Mutations in a minibinder designed against sigma-24

The target was RNA polymerase subunit sigma-24 from Exiguobacterium, or possibly one domain of it.

Target sequence: MEQRRRLVKRAQKGDEEAFITLMQHYESTLYGGALRMLRHEADVADVMQETVLLAYTKLHTLRDAEFLHTWLYRIMLNECHRLIRKRERETNVNGIIKETAVNDAYHLELDEAIHALAPMYREVVTLRYVMELTTREIADVLGTPEGTIKARLSRAREQLKQTYYRQERESV

Starting binder sequence: MSIEKLIKKAKIKFKKSGSNPEEFIKFLSKFSSEGEIFYILLQLSDDIDDDVLVKLMRLVFSL

The predicted pose of the binder on its target:
């Protein structure tokens, strides 16, 4: 709130301690979002590092501290999209190298269901439920009408219900 | 306990607890896996206030 506004102002003036404090506040949410957007831990680490670097160099463009979280999450999301596109190009050039996701065998029914979603639905589920953006904020971040975001969330929940129903039966 | 009975139990508890997200997740965790809790929340999503659902889902993703 007011403390966040002061930290943003200080960081914009080059106060590195203020900047680090801001990033530490968002680190858990950024990591959780990137983890659900990407399949590889190395890519998650790369996105986290690049997001912090871009935030550092671009913080002066933020006009209102109230929008820091959506501004920052947009940077993270753009970096996720860049890596996803890079991976798709590498796979197409090198042929099909399909590996089972790391760590999916022991804890991650939930994460498996998220990663099984179409990218469009995975994105809105991640932004809404992992990163806690409102539907209006998601609409702003994605450049998509809020009504469309609400419809995507509804369809994503339905797809998740179907995915979970299959997993529950197999687990028995 | 069948998933259907678990959903009914969860619905009753949610109405009694007054929608405290942390208490509700703690209750479900006593007899439900992370994935089961997520599935229960999906089934109840139309009956739960959207802002409360977001907090509940965030708690599940933090487990």
């Amino acid at each position: 709130m007011e403390q966040r506004r002061r930290l943003v102002k200080r960081a914009q003036k080059g106060d590195e301690e203020a900047f680090i404090t801001l990033m530490q506040h968002y680190e858990s949410t950024l990591y959780g979002g990137a983890l659900r957007m990407l399949r590889h831990e190395a890519d998650v680490a790369d996105v986290m590092q690049e997001t912090v670097l871009l935030a550092y160099t671009k913080l002066h463009t933020l006009r209102d501290a109230e929008f820091l979280h959506t501004w920052l999450y947009r940077i993270m999301l753009n970096e996720c999209h860049r890596l996803i596109r890079k991976r798709e190009r590498e796979t197409n050039v090198n042929g099909i190298i399909k590996e089972t996701a790391v760590n999916d065998a022991y804890h991650l029914e939930l994460d498996e269901a998220i990663h099984a979603l179409a990218p469009m639905y995975r994105e809105v589920v991640t932004l809404r439920y992992v990163m806690e953006l409102t539907t209006r904020e998601i609409a702003d971040v994605l450049g998509t009408p809020e009504g469309t975001i609400k419809a995507r969330l509804s369809r994503a929940r339905e797809q998740l219900k179907q995915t979970y129903y299959r997993q529950e039966r197999e687990s028995v | 306990m069948s998933i259907e009975k678990l959903i009914k139990k969860a619905k009753i508890k949610f109405k009694k607890s007054g929608s405290n997200p942390e208490e509700f997740i703690k209750f479900l965790s006593k007899f439900s896996s992370e994935g089961e809790i997520f599935y229960i929340l999906l089934q109840l999503s139309d009956d739960i206030d959207d802002d409360v659902l977001v907090k509940l889902m965030r708690l599940v993703f933090s487990l």

All structures and binding effects described here came from computation rather than measurement.

1. The first variant carried Y39V and S45V in binder helix 3, where Tyr39 rested against target Tyr164 and Ser45 grazed target Arg157 and Lys161. It scored below the starting design, which remained the incumbent. Val39 still reached Tyr164 and Val45 met Arg157, but binder Phe38 lost Tyr164, and binder Asp51 its salt bridge to target Arg128. Valine may have covered Tyr164 less fully than a ring.

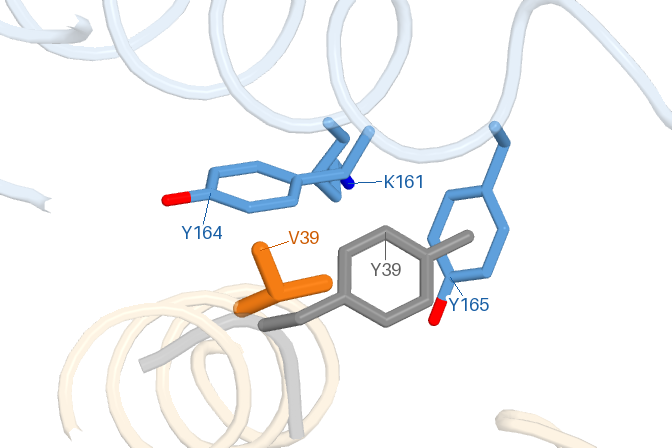
Y39V near target Lys161, Tyr164 and Tyr165, with the old side chain gray, the new one orange and target residues blue. These views use one predicted model apiece and draw its polar contacts as dashes; the text counts only contacts that most of the models share.

2. S45G removed that lightly engaged serine, while L53V shortened a helix 4 leucine lying against target Tyr129. Computed binding went down sharply. Gly45 made no lasting contact and Val53 only brushed Tyr129. Both substitutions tend to weaken helices, which may have compounded the poorer packing.

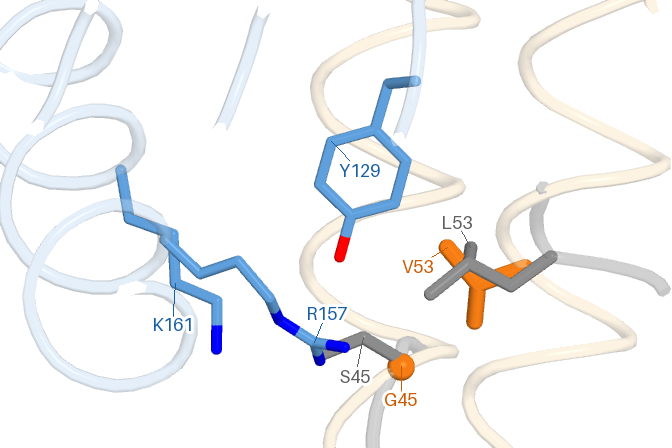
L53V and S45G with target Tyr129, Arg157 and Lys161.

3. D50S and F61V altered helix 4. Asp50 had formed a salt bridge with target Arg128; Phe61 had nestled among target Arg36, Leu110, Ile114, Tyr129 and Val130. The result was a large predicted loss. Ser50 offered Arg128 only a hydrogen bond, and Val61 reached just Leu110 and Val130, probably underfilling a largely hydrophobic pocket.

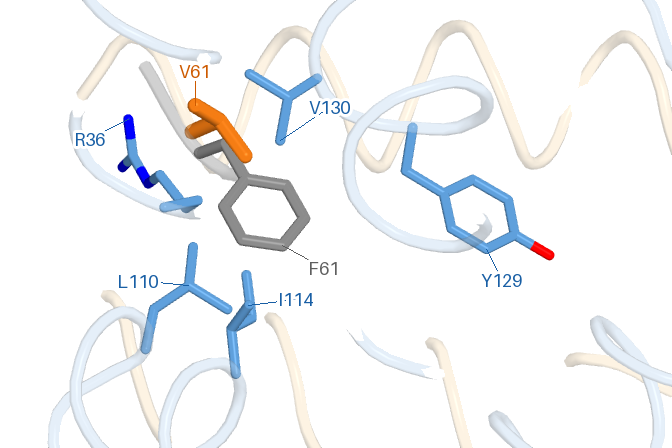
F61V amid target Arg36, Leu110, Ile114, Tyr129 and Val130.

4. F61I replaced the same pocket residue, alongside F38V in helix 3, where Phe38 touched target Leu110, Leu160 and Tyr164. This variant was expected to be a weaker binder than the incumbent. Val38 lost Leu160, and Ile61 retained only Leu110 and Val130. Branched aliphatic side chains apparently lacked the reach of the rings.

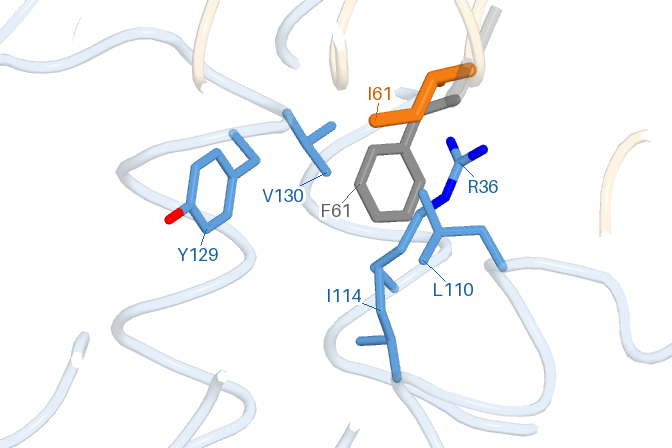
F61I with target Arg36, Leu110, Ile114, Tyr129 and Val130.

5. S45T enlarged the serine near target Arg157 and Lys161, and D50H replaced the aspartate paired with target Arg128. Computed binding went down. Thr45 settled against Arg157, but His50 scarcely reached Arg128. The lost charge pair may have outweighed the added packing.

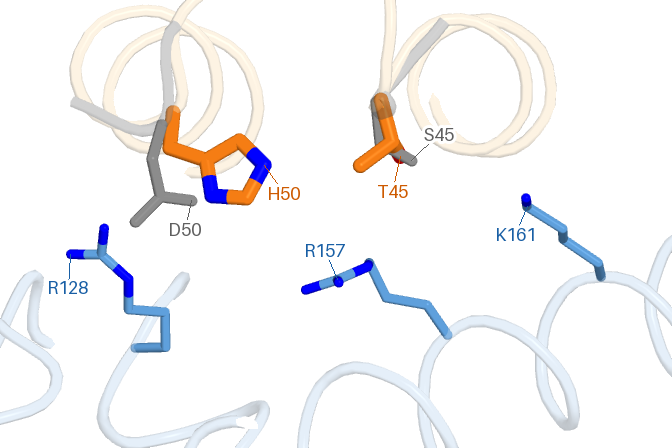
S45T and D50H beside target Arg128, Arg157 and Lys161.

6. In helix 3, E36T removed a negative charge near target Glu168, and L42A trimmed a leucine contacting target Arg157, Leu160 and Lys161. The pair scored below the incumbent. Thr36 skimmed target Tyr164, while Ala42 lost Leu160 and hardly reached the other two. Any relief of repulsion was probably too small to offset the missing nonpolar surface.

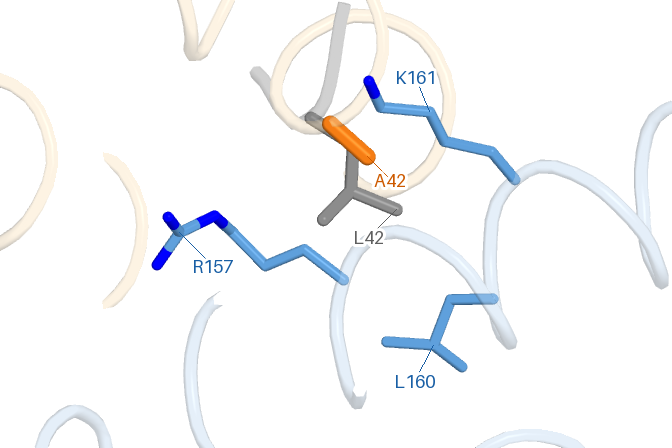
L42A facing target Arg157, Leu160 and Lys161.

7. E34M changed a helix 3 glutamate touching target Leu110, and F38Y added a hydroxyl to the ring contacting target Leu110, Leu160 and Tyr164. A predicted loss followed. Met34 only grazed Leu110 and Tyr38 lost Tyr164, although binder Ile3 gained it. The hydroxyl may have been ill suited to these nonpolar surroundings.

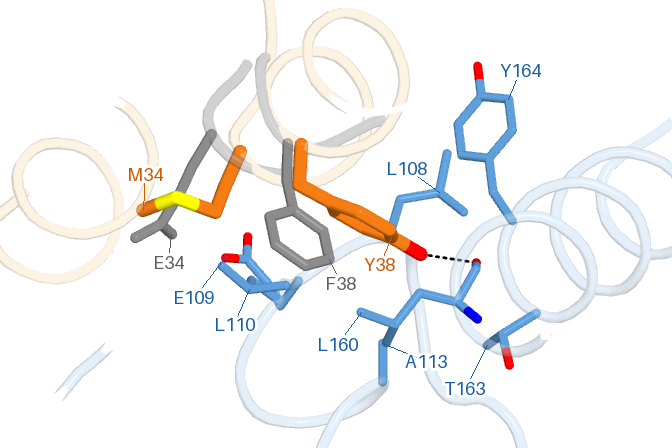
F38Y and E34M near target Leu110, Ala113, Leu160 and Tyr164.

8. L53V, at the leucine against target Tyr129, was combined with F61Y, at the phenylalanine in the pocket lined by target Ile114 and Val130. The variant scored far below the incumbent. No reliable binding arrangement emerged, so contacts could not explain the result. A buried hydroxyl at 61 and poorer packing at 53 were both plausible causes.

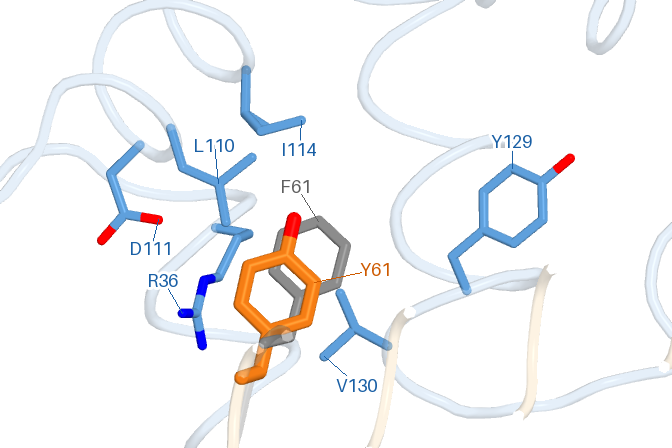
F61Y, overlaid on the earlier design's pose, with target Arg36, Leu110, Asp111, Ile114, Tyr129 and Val130.

9. G35Y added a ring to helix 3, where glycine had scarcely touched target Glu109 and Tyr164. R58A removed a helix 4 arginine that hydrogen-bonded to target Thr29 and the Val130 backbone and formed a salt bridge with Glu132. Computed binding went up, and this variant became the incumbent. Tyr35 lay against target Leu110, Ala113 and Tyr164 and hydrogen-bonded to the backbone of Leu160 and Tyr164. Ala58 touched Glu132 and made a backbone hydrogen bond with target Tyr129. Filling the space beside the glycine probably helped, though neither mutation was tested alone.

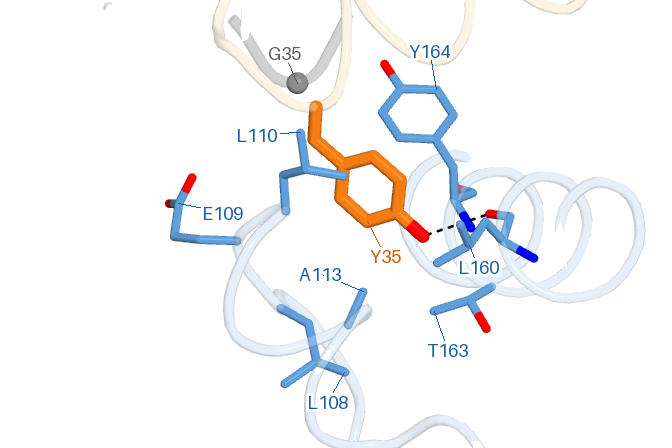
G35Y among target Glu109, Leu110, Ala113, Leu160 and Tyr164.

10. Y39Q replaced the tyrosine now touching target Lys161 and Tyr164, and S62R lengthened a helix 4 serine with no persistent target contact. Computed binding was essentially unchanged, and neither mutation was kept. Gln39 retained Tyr164 and hydrogen-bonded to the target Leu160 backbone, while Arg62 brushed target Thr29 and Glu132. Binder Tyr35 lost its hydrogen bonds to the target backbone, so gains and losses may have cancelled.

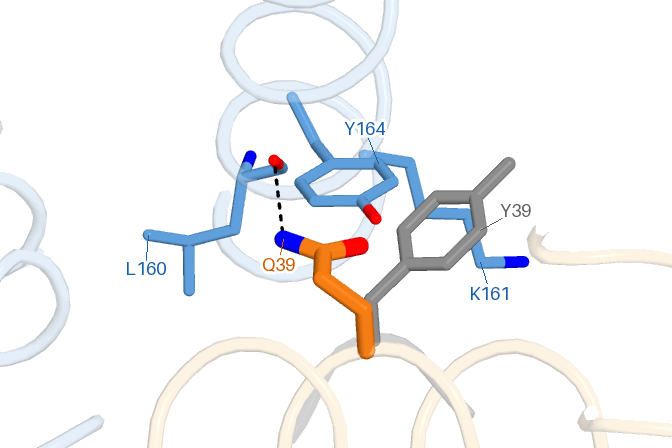
Y39Q beside target Leu160, Lys161 and Tyr164.

11. V54K put a charge in helix 4, where valine contacted target Arg128, Tyr129 and Glu132, and F61Y again altered the pocket phenylalanine. The variant was expected to be a much weaker binder. Its placement on the target was too uncertain to interpret. Sharing F61Y with variant 8 cast suspicion on the hydroxyl, which may have crowded the pocket or lacked a polar partner.

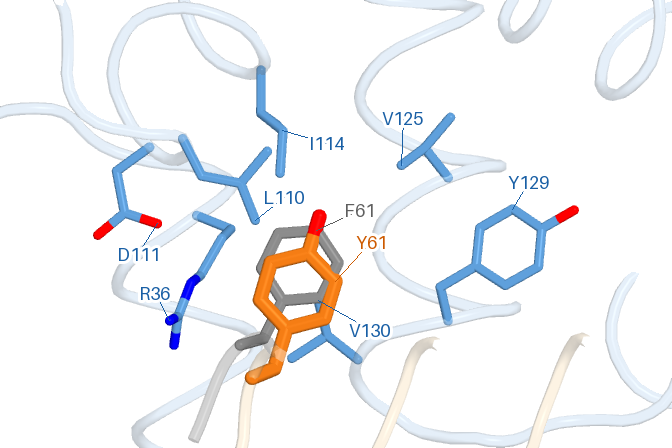
F61Y with target Arg36, Leu110, Asp111, Ile114, Val125, Tyr129 and Val130.

12. I3M and Y39M introduced methionines at Ile3 in helix 1, which touched target Tyr164, and Tyr39, which touched target Lys161 and Tyr164. The variant scored about level with the incumbent and was not retained. Both methionines preserved those contacts, and Met39 added target Tyr165. Flexible nonpolar side chains seemed adequate substitutes in this background.

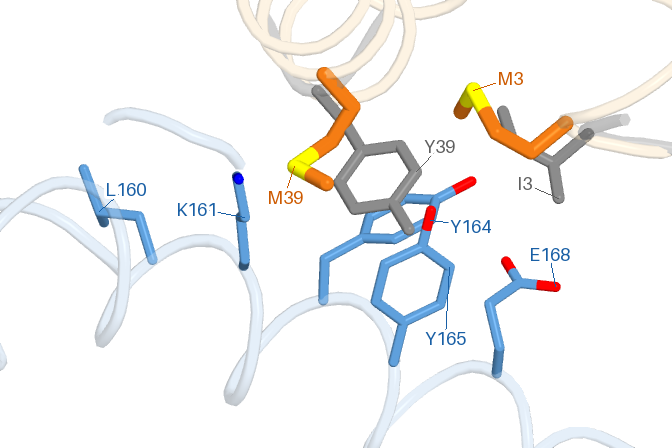
Y39M and I3M near target Lys161, Tyr164 and Tyr165.

13. L42V shortened the leucine then contacting target Arg157 and Lys161, while S62R again replaced the unengaged serine. This brought a predicted gain and a new incumbent. Val42 touched both residues and regained target Leu160, and binder Phe38 reached target Ile114. Arg62 formed a salt bridge with target Glu132 and a hydrogen bond with Thr29, partners once held by binder Arg58. Since S62R had brought no gain alongside Y39Q, valine may have allowed a closer fit.

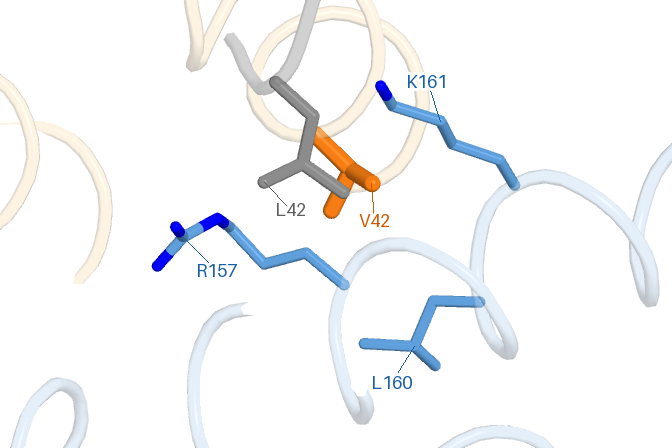
L42V against target Arg157, Leu160 and Lys161.

14. I3V shortened the isoleucine resting on target Tyr164, and E36N neutralized a glutamate that grazed the same ring. Computed binding went down steeply. Asn36 hydrogen-bonded to target Glu109 and Tyr164, but Val3 lost Tyr164, and binder Tyr35 lost its packing with Glu109, Leu110 and Tyr164. The new polar bonds probably could not compensate for that disruption.

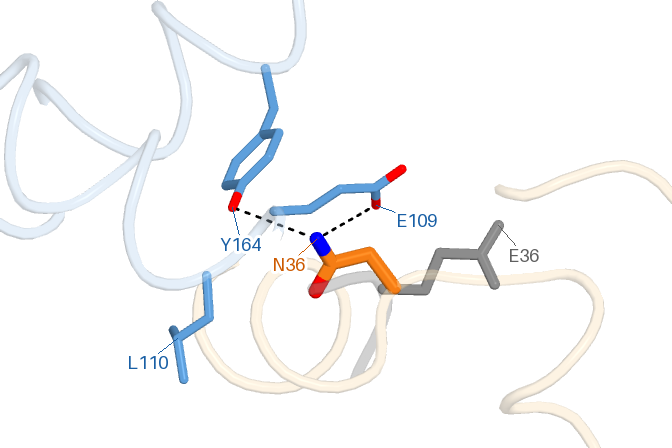
E36N near target Glu109, Leu110 and Tyr164.

15. E34Q neutralized a glutamate then skimming target Tyr106 and His107, and V54K again replaced the valine against target Arg128, Tyr129 and Glu132. The variant scored above the incumbent and replaced it. Gln34 met target Leu110. Lys54 kept the valine's contacts and added a hydrogen bond to the Glu132 backbone, perhaps offsetting its proximity to positively charged Arg128. This further implicated F61Y in the outcome of variant 11.

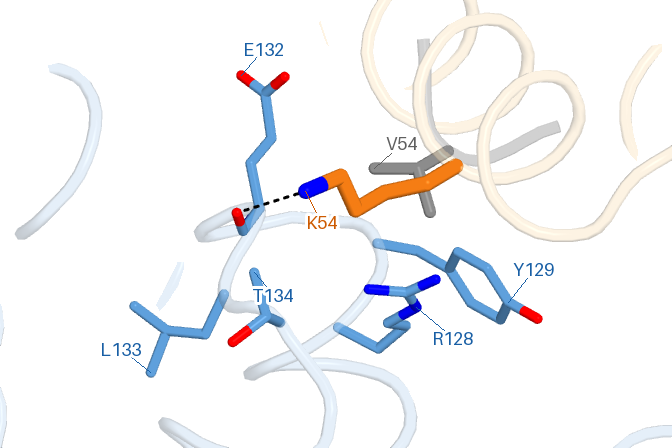
V54K with target Arg128, Tyr129, Glu132, Leu133 and Thr134.

16. K54V reverted the lysine bonded to the target Glu132 backbone, and I3M replaced the isoleucine on target Tyr164. The combination gave a predicted loss. Met3 and Val54 maintained the packing, but the hydrogen bond from position 54 disappeared. That was consistent with a useful role for lysine, although I3M may have contributed.

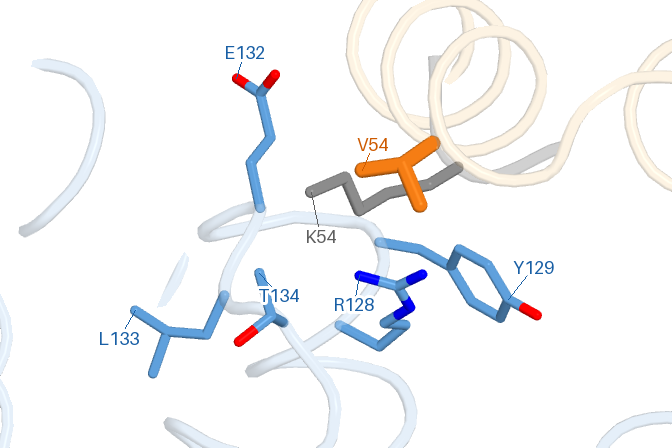
K54V with target Arg128, Tyr129, Glu132, Leu133 and Thr134.

17. Q43F replaced a helix 3 glutamine that touched target Lys161 and hydrogen-bonded to its backbone; D49P altered a loop residue with no stable target contact. Computed binding hardly moved, and the incumbent stayed. Phe43 contacted target Lys161, Tyr164 and Tyr165, while Pro49 remained unengaged. Binder Tyr39 lost Lys161, suggesting that contacts had merely been exchanged.

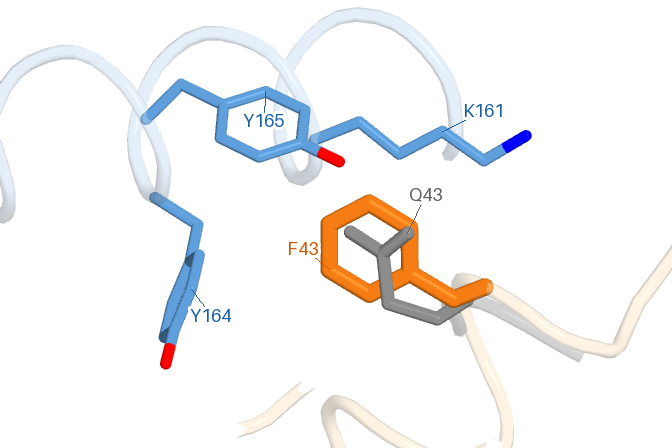
Q43F beside target Lys161, Tyr164 and Tyr165.

18. I3M and Y39M were repeated on the newer incumbent. Both original residues touched target Tyr164, and Tyr39 now also hydrogen-bonded to the backbone of target Lys161, which it lay against. This time the pair scored below the incumbent. Both methionines contacted only Tyr164, and binder Gln43 lost its packing with Lys161. The contrast with variant 12 may reflect the hydrogen bond Tyr39 had since acquired, which methionine's side chain could not replace.

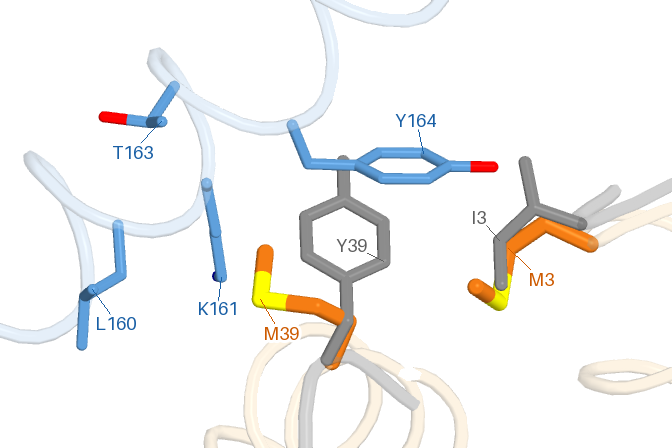
Y39M and I3M near target Leu160, Lys161, Thr163 and Tyr164.

The best design overall was variant 15, carrying E34Q, G35Y, L42V, V54K, R58A and S62R. It was expected to be a much stronger binder than the starting design, and its interface was modelled with confidence.

Final binder sequence: MSIEKLIKKAKIKFKKSGSNPEEFIKFLSKFSSQYEIFYILVQLSDDIDDDVLKKLMALVFRL

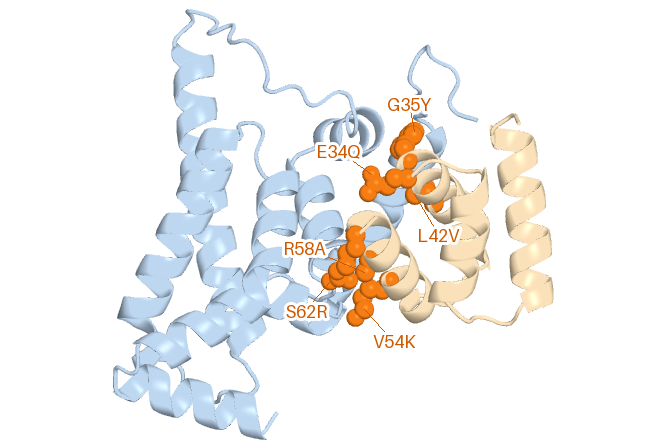
The final complex, with the target pale blue, the binder pale orange and side chains differing from the start as orange spheres.

The predictions favored an interface carried by binder helices 3 and 4. In helix 3 they favored Tyr35 against target Leu110, Ala113 and Tyr164, Phe38 against Leu110, Ile114 and Leu160, and a compact hydrophobic residue larger than alanine at 42, facing Arg157, Leu160 and Lys161. Hydrogen-bonding side chains at 39 and 43 suited the target Lys161 backbone, with neutral Gln34 beside Leu110 and Ile3 from helix 1 on Tyr164.

In helix 4 they favored Phe61 in the pocket around target Ile114 and Val130, Leu53 and Met57 against Tyr129, aspartates at 50 and 51 opposite Arg128, and Lys54 and Arg62 near Glu132, with alanine sufficing at 58. They disfavored variants that shrank or hydroxylated Phe38 or Phe61, shortened Ile3 or Leu53, removed the charge at 50, or displaced Tyr35. Because mutations were made in pairs, these individual preferences remained inferences.